Designing a minibinder for Na(+)-translocating NADH-quinone reductase subunit F

How does a small protein grip a surface where greasy side chains lie beside charged ones? Covering the former releases water, but covering the latter is costly unless they find new partners. That is the problem posed by this site on Na(+)-translocating NADH-quinone reductase subunit F from Flavobacterium.

Here is the target: MGTSKRFNETVNKLYKAFHENNLKPLSFQHCAVGTILDHKTYWKEFSDANGSLQLNYVGVVHQRLERKFNGYSPLELLEIEKTFLQGCGYQLPLHHTTFSSKKVGKKVLFNGLEAVIVLLCKFDNIPNVMNCSALFDYDGKQFHSTQTKYQDLVGV

Here is our starting binder, a helical protein of 68 residues: GPVTEEDYRIYYQAVRMLRRRSSGRLARRLRRALRRMRRAWRDGDGERAYRISARAVDLYDEDADADD

Computed backbone of the complex, before any changes:
Amino acid sequence: MGTSKRFNETVNKLYKAFHENNLKPLSFQHCAVGTILDHKTYWKEFSDANGSLQLNYVGVVHQRLERKFNGYSPLELLEIEKTFLQGCGYQLPLHHTTFSSKKVGKKVLFNGLEAVIVLLCKFDNIPNVMNCSALFDYDGKQFHSTQTKYQDLVGV
Amino acid sequence: GPVTEEDYRIYYQAVRMLRRRSSGRLARRLRRALRRMRRAWRDGDGERAYRISARAVDLYDEDADADD
């Protein structure tokens, strides 16, 4: 089963951000799209608000000129961000109230990433997505270390 | 297909945003582009307004790539 360069690079970046605790749904730089764009503020130039349902005017024109950013069009990036946030359980468009204050655990982030992988496979006509969990947990276990998780739980 | 009023508004506002992020000669060229887009739209030539906006985006992107 062949994959694309943009798919492979994106999965690697999302995997790294997820496992390094550097994936943050409500951050332009550390959301799914911010991660794909190497944590640059570039995404803010195309989208006026995180979780926006549409591109801003600069984004729309770049889309109509068929510009790509790390292999993705502005509309593809928008759809990735919407899909990630919806997969994390956010209602779009984002309200600035109680939903934005909720703490986000790794299970919630993984649900968002799983939705994104399905979308990325659709973008690139990758017909088999049944191994999305393996892509993010390629060491074969849900736990990276039982000892590590225990230390996190006891709150030091 | 034909450039709608909504399309024109999008193109115009995008170039205006790029002008606000620009300085010097680029900002002056983008301001001129905005005037020419308004004239084209008033004359009923939405396709010309579109082409001016596409060129304006290219100018902005070329300037961003240039390291002078």

Every structure and binding outcome here is computed, not measured. Each mutant is made from, and compared with, the best design so far, which we call the template. Mutations are always in the binder.

1. Arg9Tyr, Tyr11Gln, Ala14Ile and Asp61Tyr: predicted binding deteriorates versus the starting template. Position 61 lies in helix 3 and the others in helix 1. Neither design can be placed reliably on the target, so contacts offer no explanation.

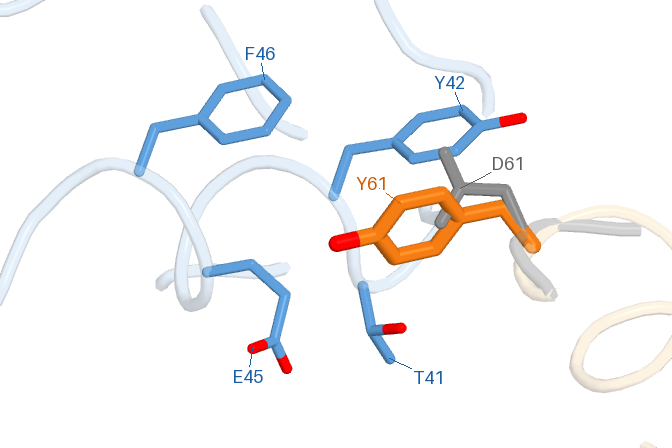
Asp61Tyr is shown with the old side chain in gray, the new one in orange, and target Thr41, Tyr42, Glu45 and Phe46 in blue. The close-ups each come from a single predicted structure, whose polar contacts are dashed; the discussion ignores those that don't recur across predictions.

2. For Ala14Met alone, we compute weaker binding. A long side chain replaces a methyl group in helix 1, but with both placements uncertain, we cannot say what it meets.

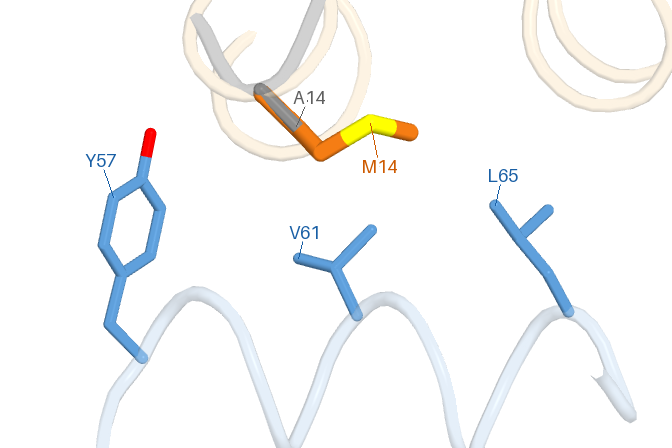
Ala14Met is shown with target Tyr57, Val61 and Leu65.

3. In helix 1, Tyr11Glu increases the binder's predicted affinity. We now have a credible complex, in which the new carboxylate forms a salt bridge with target Arg64. That pairing may help settle this particular design, which becomes the template.

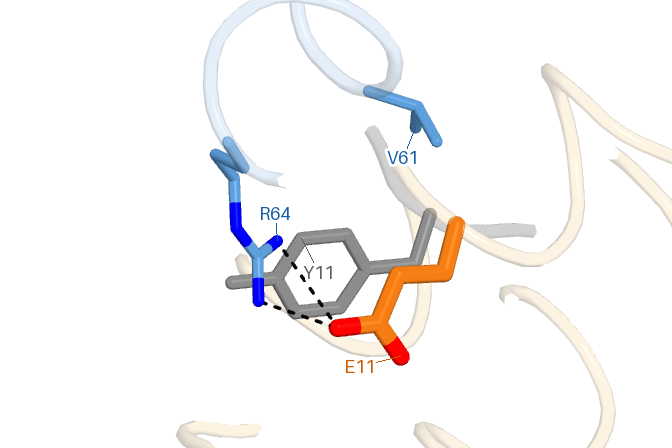
Tyr11Glu is shown with target Val61 and Arg64.

4. Glu11Tyr, Met17Glu, Tyr50Leu and Asp58Leu: modelled binding falls below the template's. In the template, Glu11 and Asp58 pair with target Arg64 and Arg67 respectively, Met17 lies against target Tyr57 and Val58, and Tyr50 rests on target Leu65. The mutant has no dependable placement, and we cannot single out a cause.

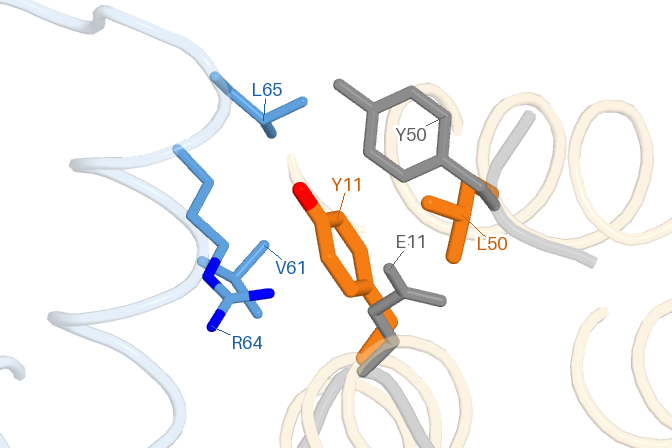
Glu11Tyr and Tyr50Leu are shown with target Val61, Arg64 and Leu65.

5. For Arg21Gly with Tyr50Arg, we compute far weaker binding. Glycine removes helix 1's salt bridge to target Glu45, while arginine puts a charge where helix 3 met target Leu65. Either could explain why the complex is no longer well defined.

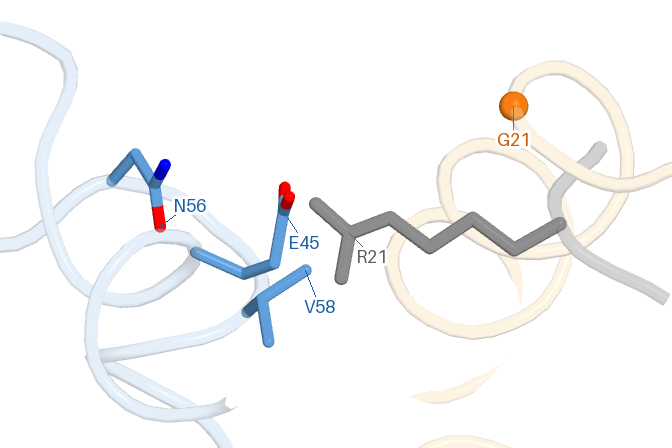
Arg21Gly is shown with target Glu45, Asn56 and Val58.

6. In helix 3, Asp61Met sharply decreases predicted affinity. The aspartate hydrogen-bonds to target His62, and methionine is a poor substitute in that role. With no reliable complex remaining, we infer that this spot favors a polar partner.

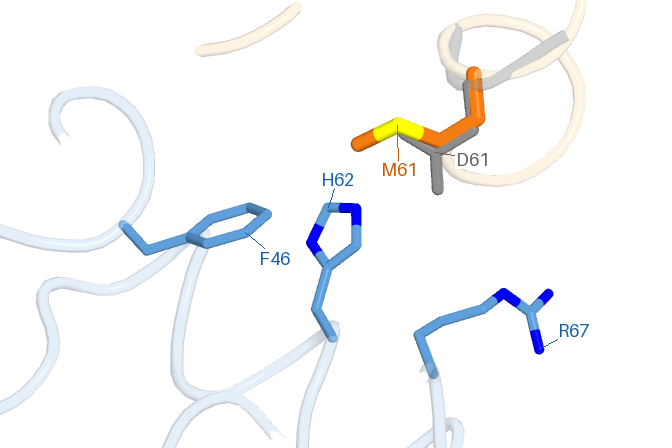
Asp61Met is shown with target Phe46, His62 and Arg67.

7. Leu18Ser and Tyr60Arg: predicted binding deteriorates greatly. The template's Leu18 covers target Val58, and its Tyr60 both leans on and hydrogen-bonds to target Glu45. Arginine could in principle pair with that glutamate, but alongside the small, polar serine it yields no convincing complex.

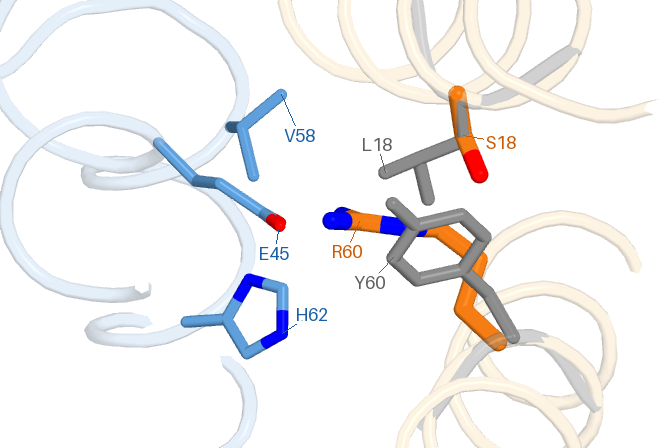
Tyr60Arg and Leu18Ser are shown with target Glu45, Val58 and His62.

8. For Arg21Tyr, the calculation gives far weaker binding. Here position 21 changes alone, and the binder's placement becomes uncertain. Tyrosine offers bulk but no positive charge, which suggests that the salt bridge to target Glu45 matters.

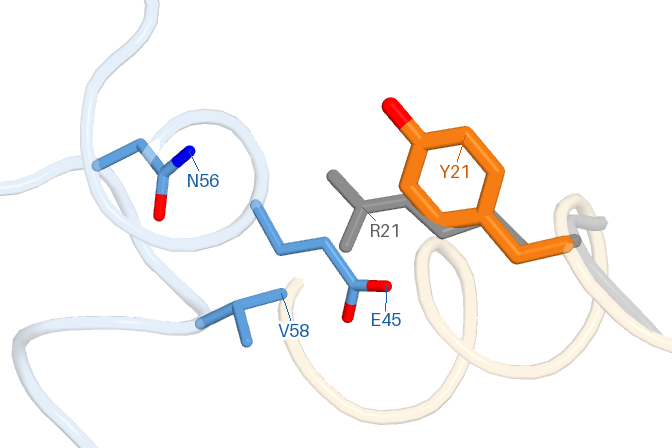
Arg21Tyr is shown with target Glu45, Asn56 and Val58.

9. Near the binder's C-terminus, Ala64Leu and Asp68Gln greatly increase predicted affinity. Alanine had no lasting contact, whereas leucine reaches from helix 3 to target Tyr42. In the tail, Gln68 gives up a salt bridge with target Lys40, lies against that residue instead, and hydrogen-bonds to the backbone and side chain of target Thr41. Both mutations plausibly help anchor this end, although binder Ile10 loses touch with target Val60. This is our new template.

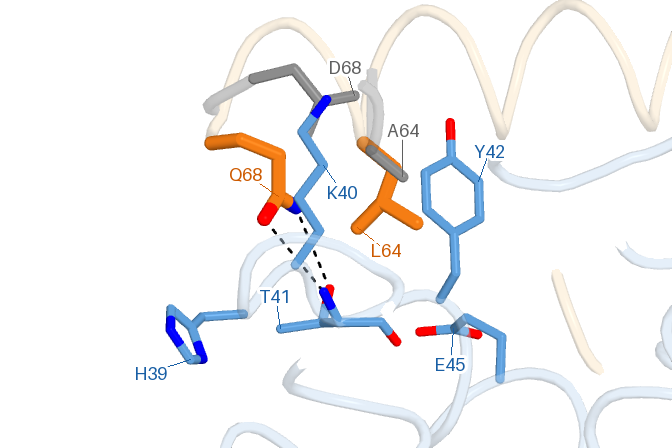
Asp68Gln and Ala64Leu are shown with target Lys40, Thr41, Tyr42 and Glu45.

10. Ile10Phe and Leu64Val: modelled binding drops far below the template's. Ile10, which touches target Tyr57, grows into a ring, while Leu64, on target Tyr42, is shortened. Crowding or lost reach could be responsible, but we have no trustworthy structure to decide.

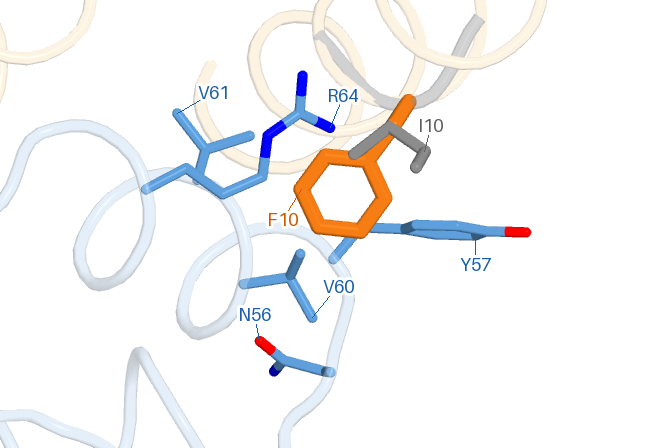
Ile10Phe is shown with target Tyr57, Val60, Val61 and Arg64.

11. For Glu11Val, Ala14Ile, Met17Glu and Arg21Asn, we compute much weaker binding. In the template, Glu11 now only grazes target Val61, but Ala14 and Met17 both sit against target Tyr57 and Val58. The mutations bring bulk and charge to that greasy patch and remove Arg21's bridge to target Glu45. No clear binding mode survives, and the causes are entangled.

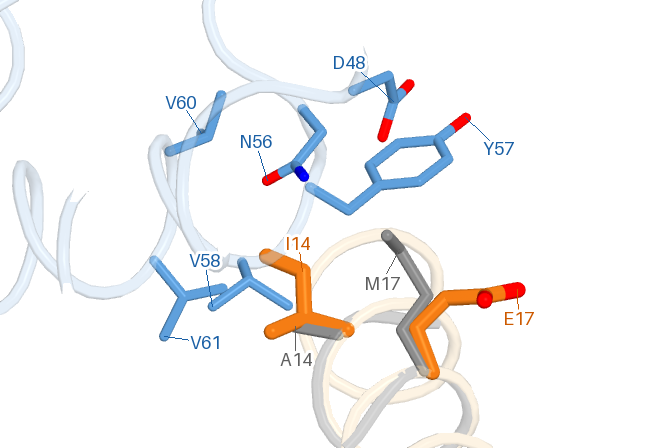
Ala14Ile and Met17Glu are shown with target Asn56, Tyr57, Val58 and Val61.

12. In helix 3, Leu64Thr decreases expected affinity. The shorter, more polar threonine loses target Tyr42, and binder Gln68 loses its hydrogen bonds to target Thr41, though binder Ile10 regains target Val60. Leucine therefore seems to contribute in its own right, perhaps also by steadying the tail.

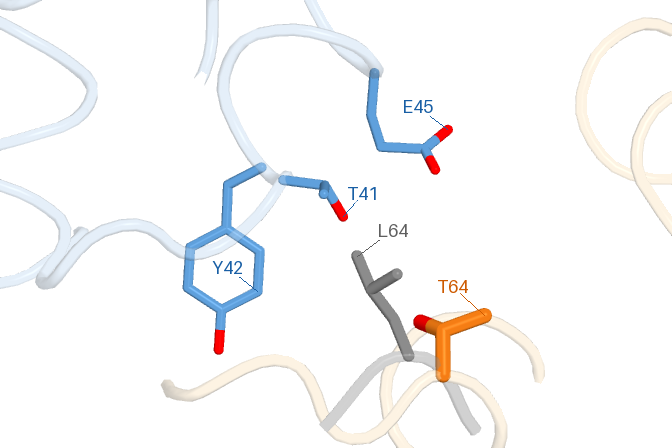
Leu64Thr is shown with target Thr41, Tyr42 and Glu45.

13. Ile10Leu: predicted binding deteriorates steeply. Isoleucine touches target Tyr57, while leucine also reaches target Val60, Val61 and Arg64. These contacts do not explain the loss, and they warn us that touching more of the target need not help.

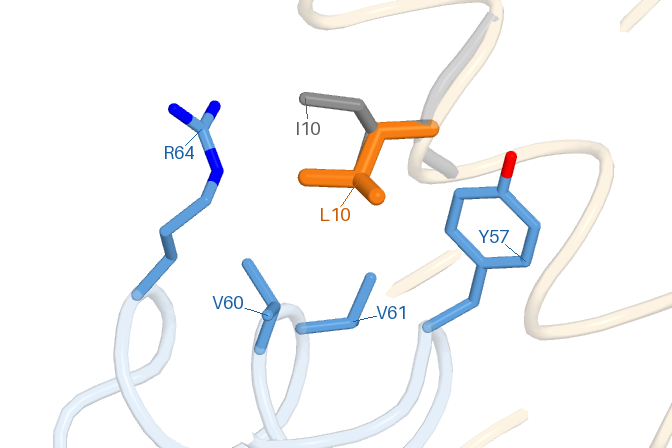
Ile10Leu is shown with target Tyr57, Val60, Val61 and Arg64.

14. For Asp7Asn, Glu11Asp, Ala14Leu and Tyr60Phe, the prediction is far weaker binding. Position 7 loses the charge that paired with target Arg64, position 60 loses its hydroxyl beside target Glu45, and position 14 grows against the hydrophobic patch. The mutant cannot be placed with confidence, nor the blame divided.

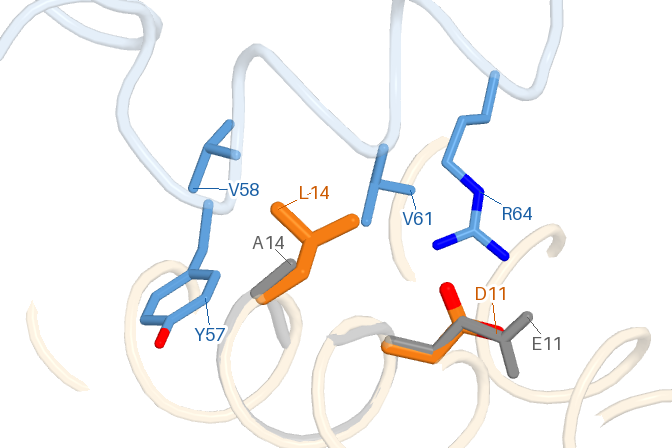
Ala14Leu and Glu11Asp are shown with target Tyr57, Val58, Val61 and Arg64.

15. In helix 3, Asp58Leu greatly reduces modelled affinity. Leucine resembles aspartate in shape but cannot form its salt bridge with target Arg67. The complex becomes uncertain after this single mutation, so the charge pair is probably important.

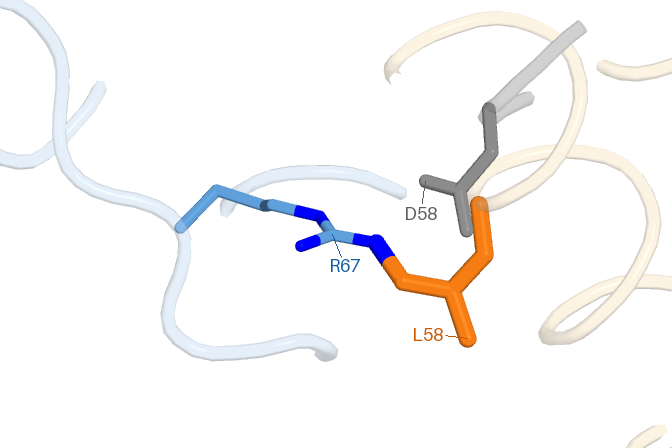
Asp58Leu is shown with target Arg67.

16. Gln13Trp and Asp65Ala: binding is predicted to worsen greatly. In the template, Gln13 lies against target Tyr57, and Asp65 touches and hydrogen-bonds to target Tyr42. The bulky indole, the missing hydrogen bond, or both may be why no settled arrangement emerges.

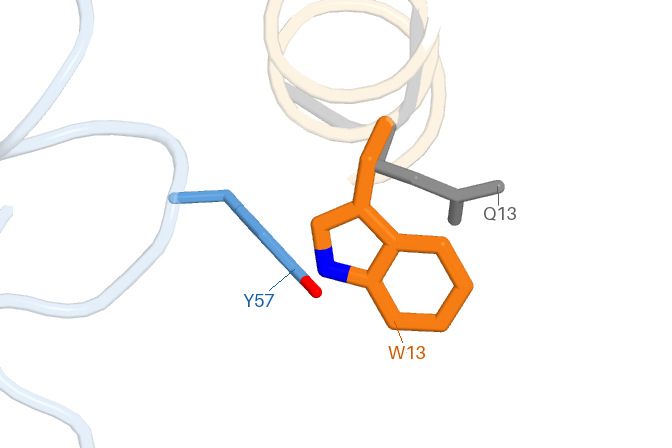
Gln13Trp is shown with target Tyr57.

17. For Glu11Tyr, Leu18Met, Asp43Arg and Asp63Val, we compute tighter binding. Tyr11 rests on target Val61, which glutamate merely brushed, and Met18 keeps the contact with target Val58. Positions 43, in helix 2, and 63, in helix 3, have no persistent target contact before or after. Elsewhere, binder Ile10, Val57 and Leu64 pick up target Val60, Val61 and Glu45 respectively. Why is tyrosine acceptable when replacing it helped earlier? Perhaps because Glu11 had already lost its salt bridge in this template. No mutation can take sole credit, and we carry all four forward.

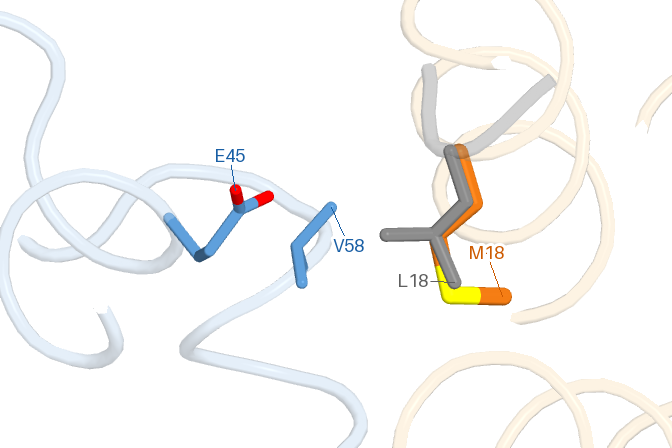
Leu18Met is shown with target Glu45 and Val58.

18. In helix 3, Asp61Glu decreases predicted affinity. Glutamate keeps the packing and hydrogen bond with target His62 and even adds a salt bridge to target Arg67. The contacts leave the decline unexplained, though a longer side chain may cost more to hold in place.

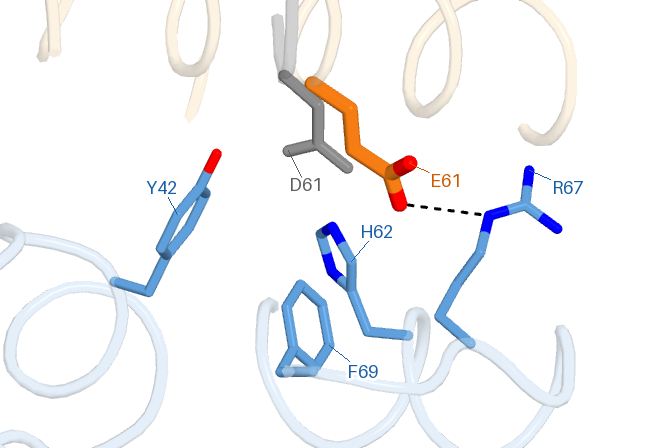
Asp61Glu is shown with target Tyr42, His62 and Arg67.

19. Asp7Glu: predicted binding holds about steady. Either acid in helix 1 pairs with target Arg64, which binder Tyr11 now also touches. Length appears to matter little here, and we keep the template with Asp7.

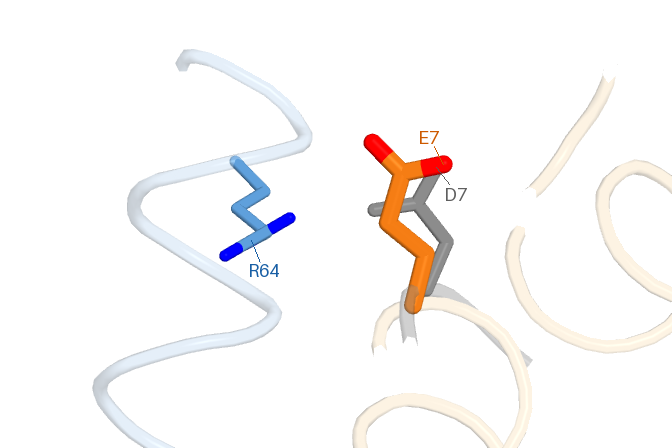
Asp7Glu is shown with target Arg64.

Our best design overall is mutant 17, predicted to bind far better than the start, with a confidently modelled interface. It differs from the start by Leu18Met, Asp43Arg, Asp63Val, Ala64Leu and Asp68Gln.

Here is its sequence: GPVTEEDYRIYYQAVRMMRRRSSGRLARRLRRALRRMRRAWRRGDGERAYRISARAVDLYDEVLDADQ

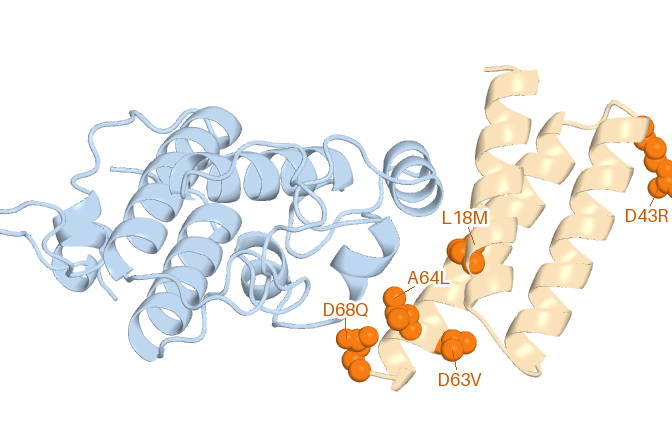
The final complex is shown with the target in pale blue, the binder in pale orange, and side chains that differ from the start as orange spheres.

So what does this target want? The predictions favor a hydrophobic center, with binder Ile10, Tyr11, a small Ala14, Met17 and Met18 covering target Tyr57, Val58, Val60 and Val61, and binder Tyr50, Ala54 and Val57 against target Leu65. Around it they favor matched polar partners: either acid at 7 for target Arg64, arginine at 21 and tyrosine at 60 for target Glu45, and aspartates at 58 and 61 for target Arg67 and His62. At the C-terminal end, they favor Leu64 and Asp65 on target Tyr42, with Gln68 hydrogen-bonding to target Thr41.

They argue against removing the charges at 21 and 58, shortening Leu64 or enlarging Ala14, although the evidence at 14 comes from combined mutations and uncertain structures. Even conservative swaps deserve caution, since leucine at 10 and glutamate at 61 both lower predicted affinity.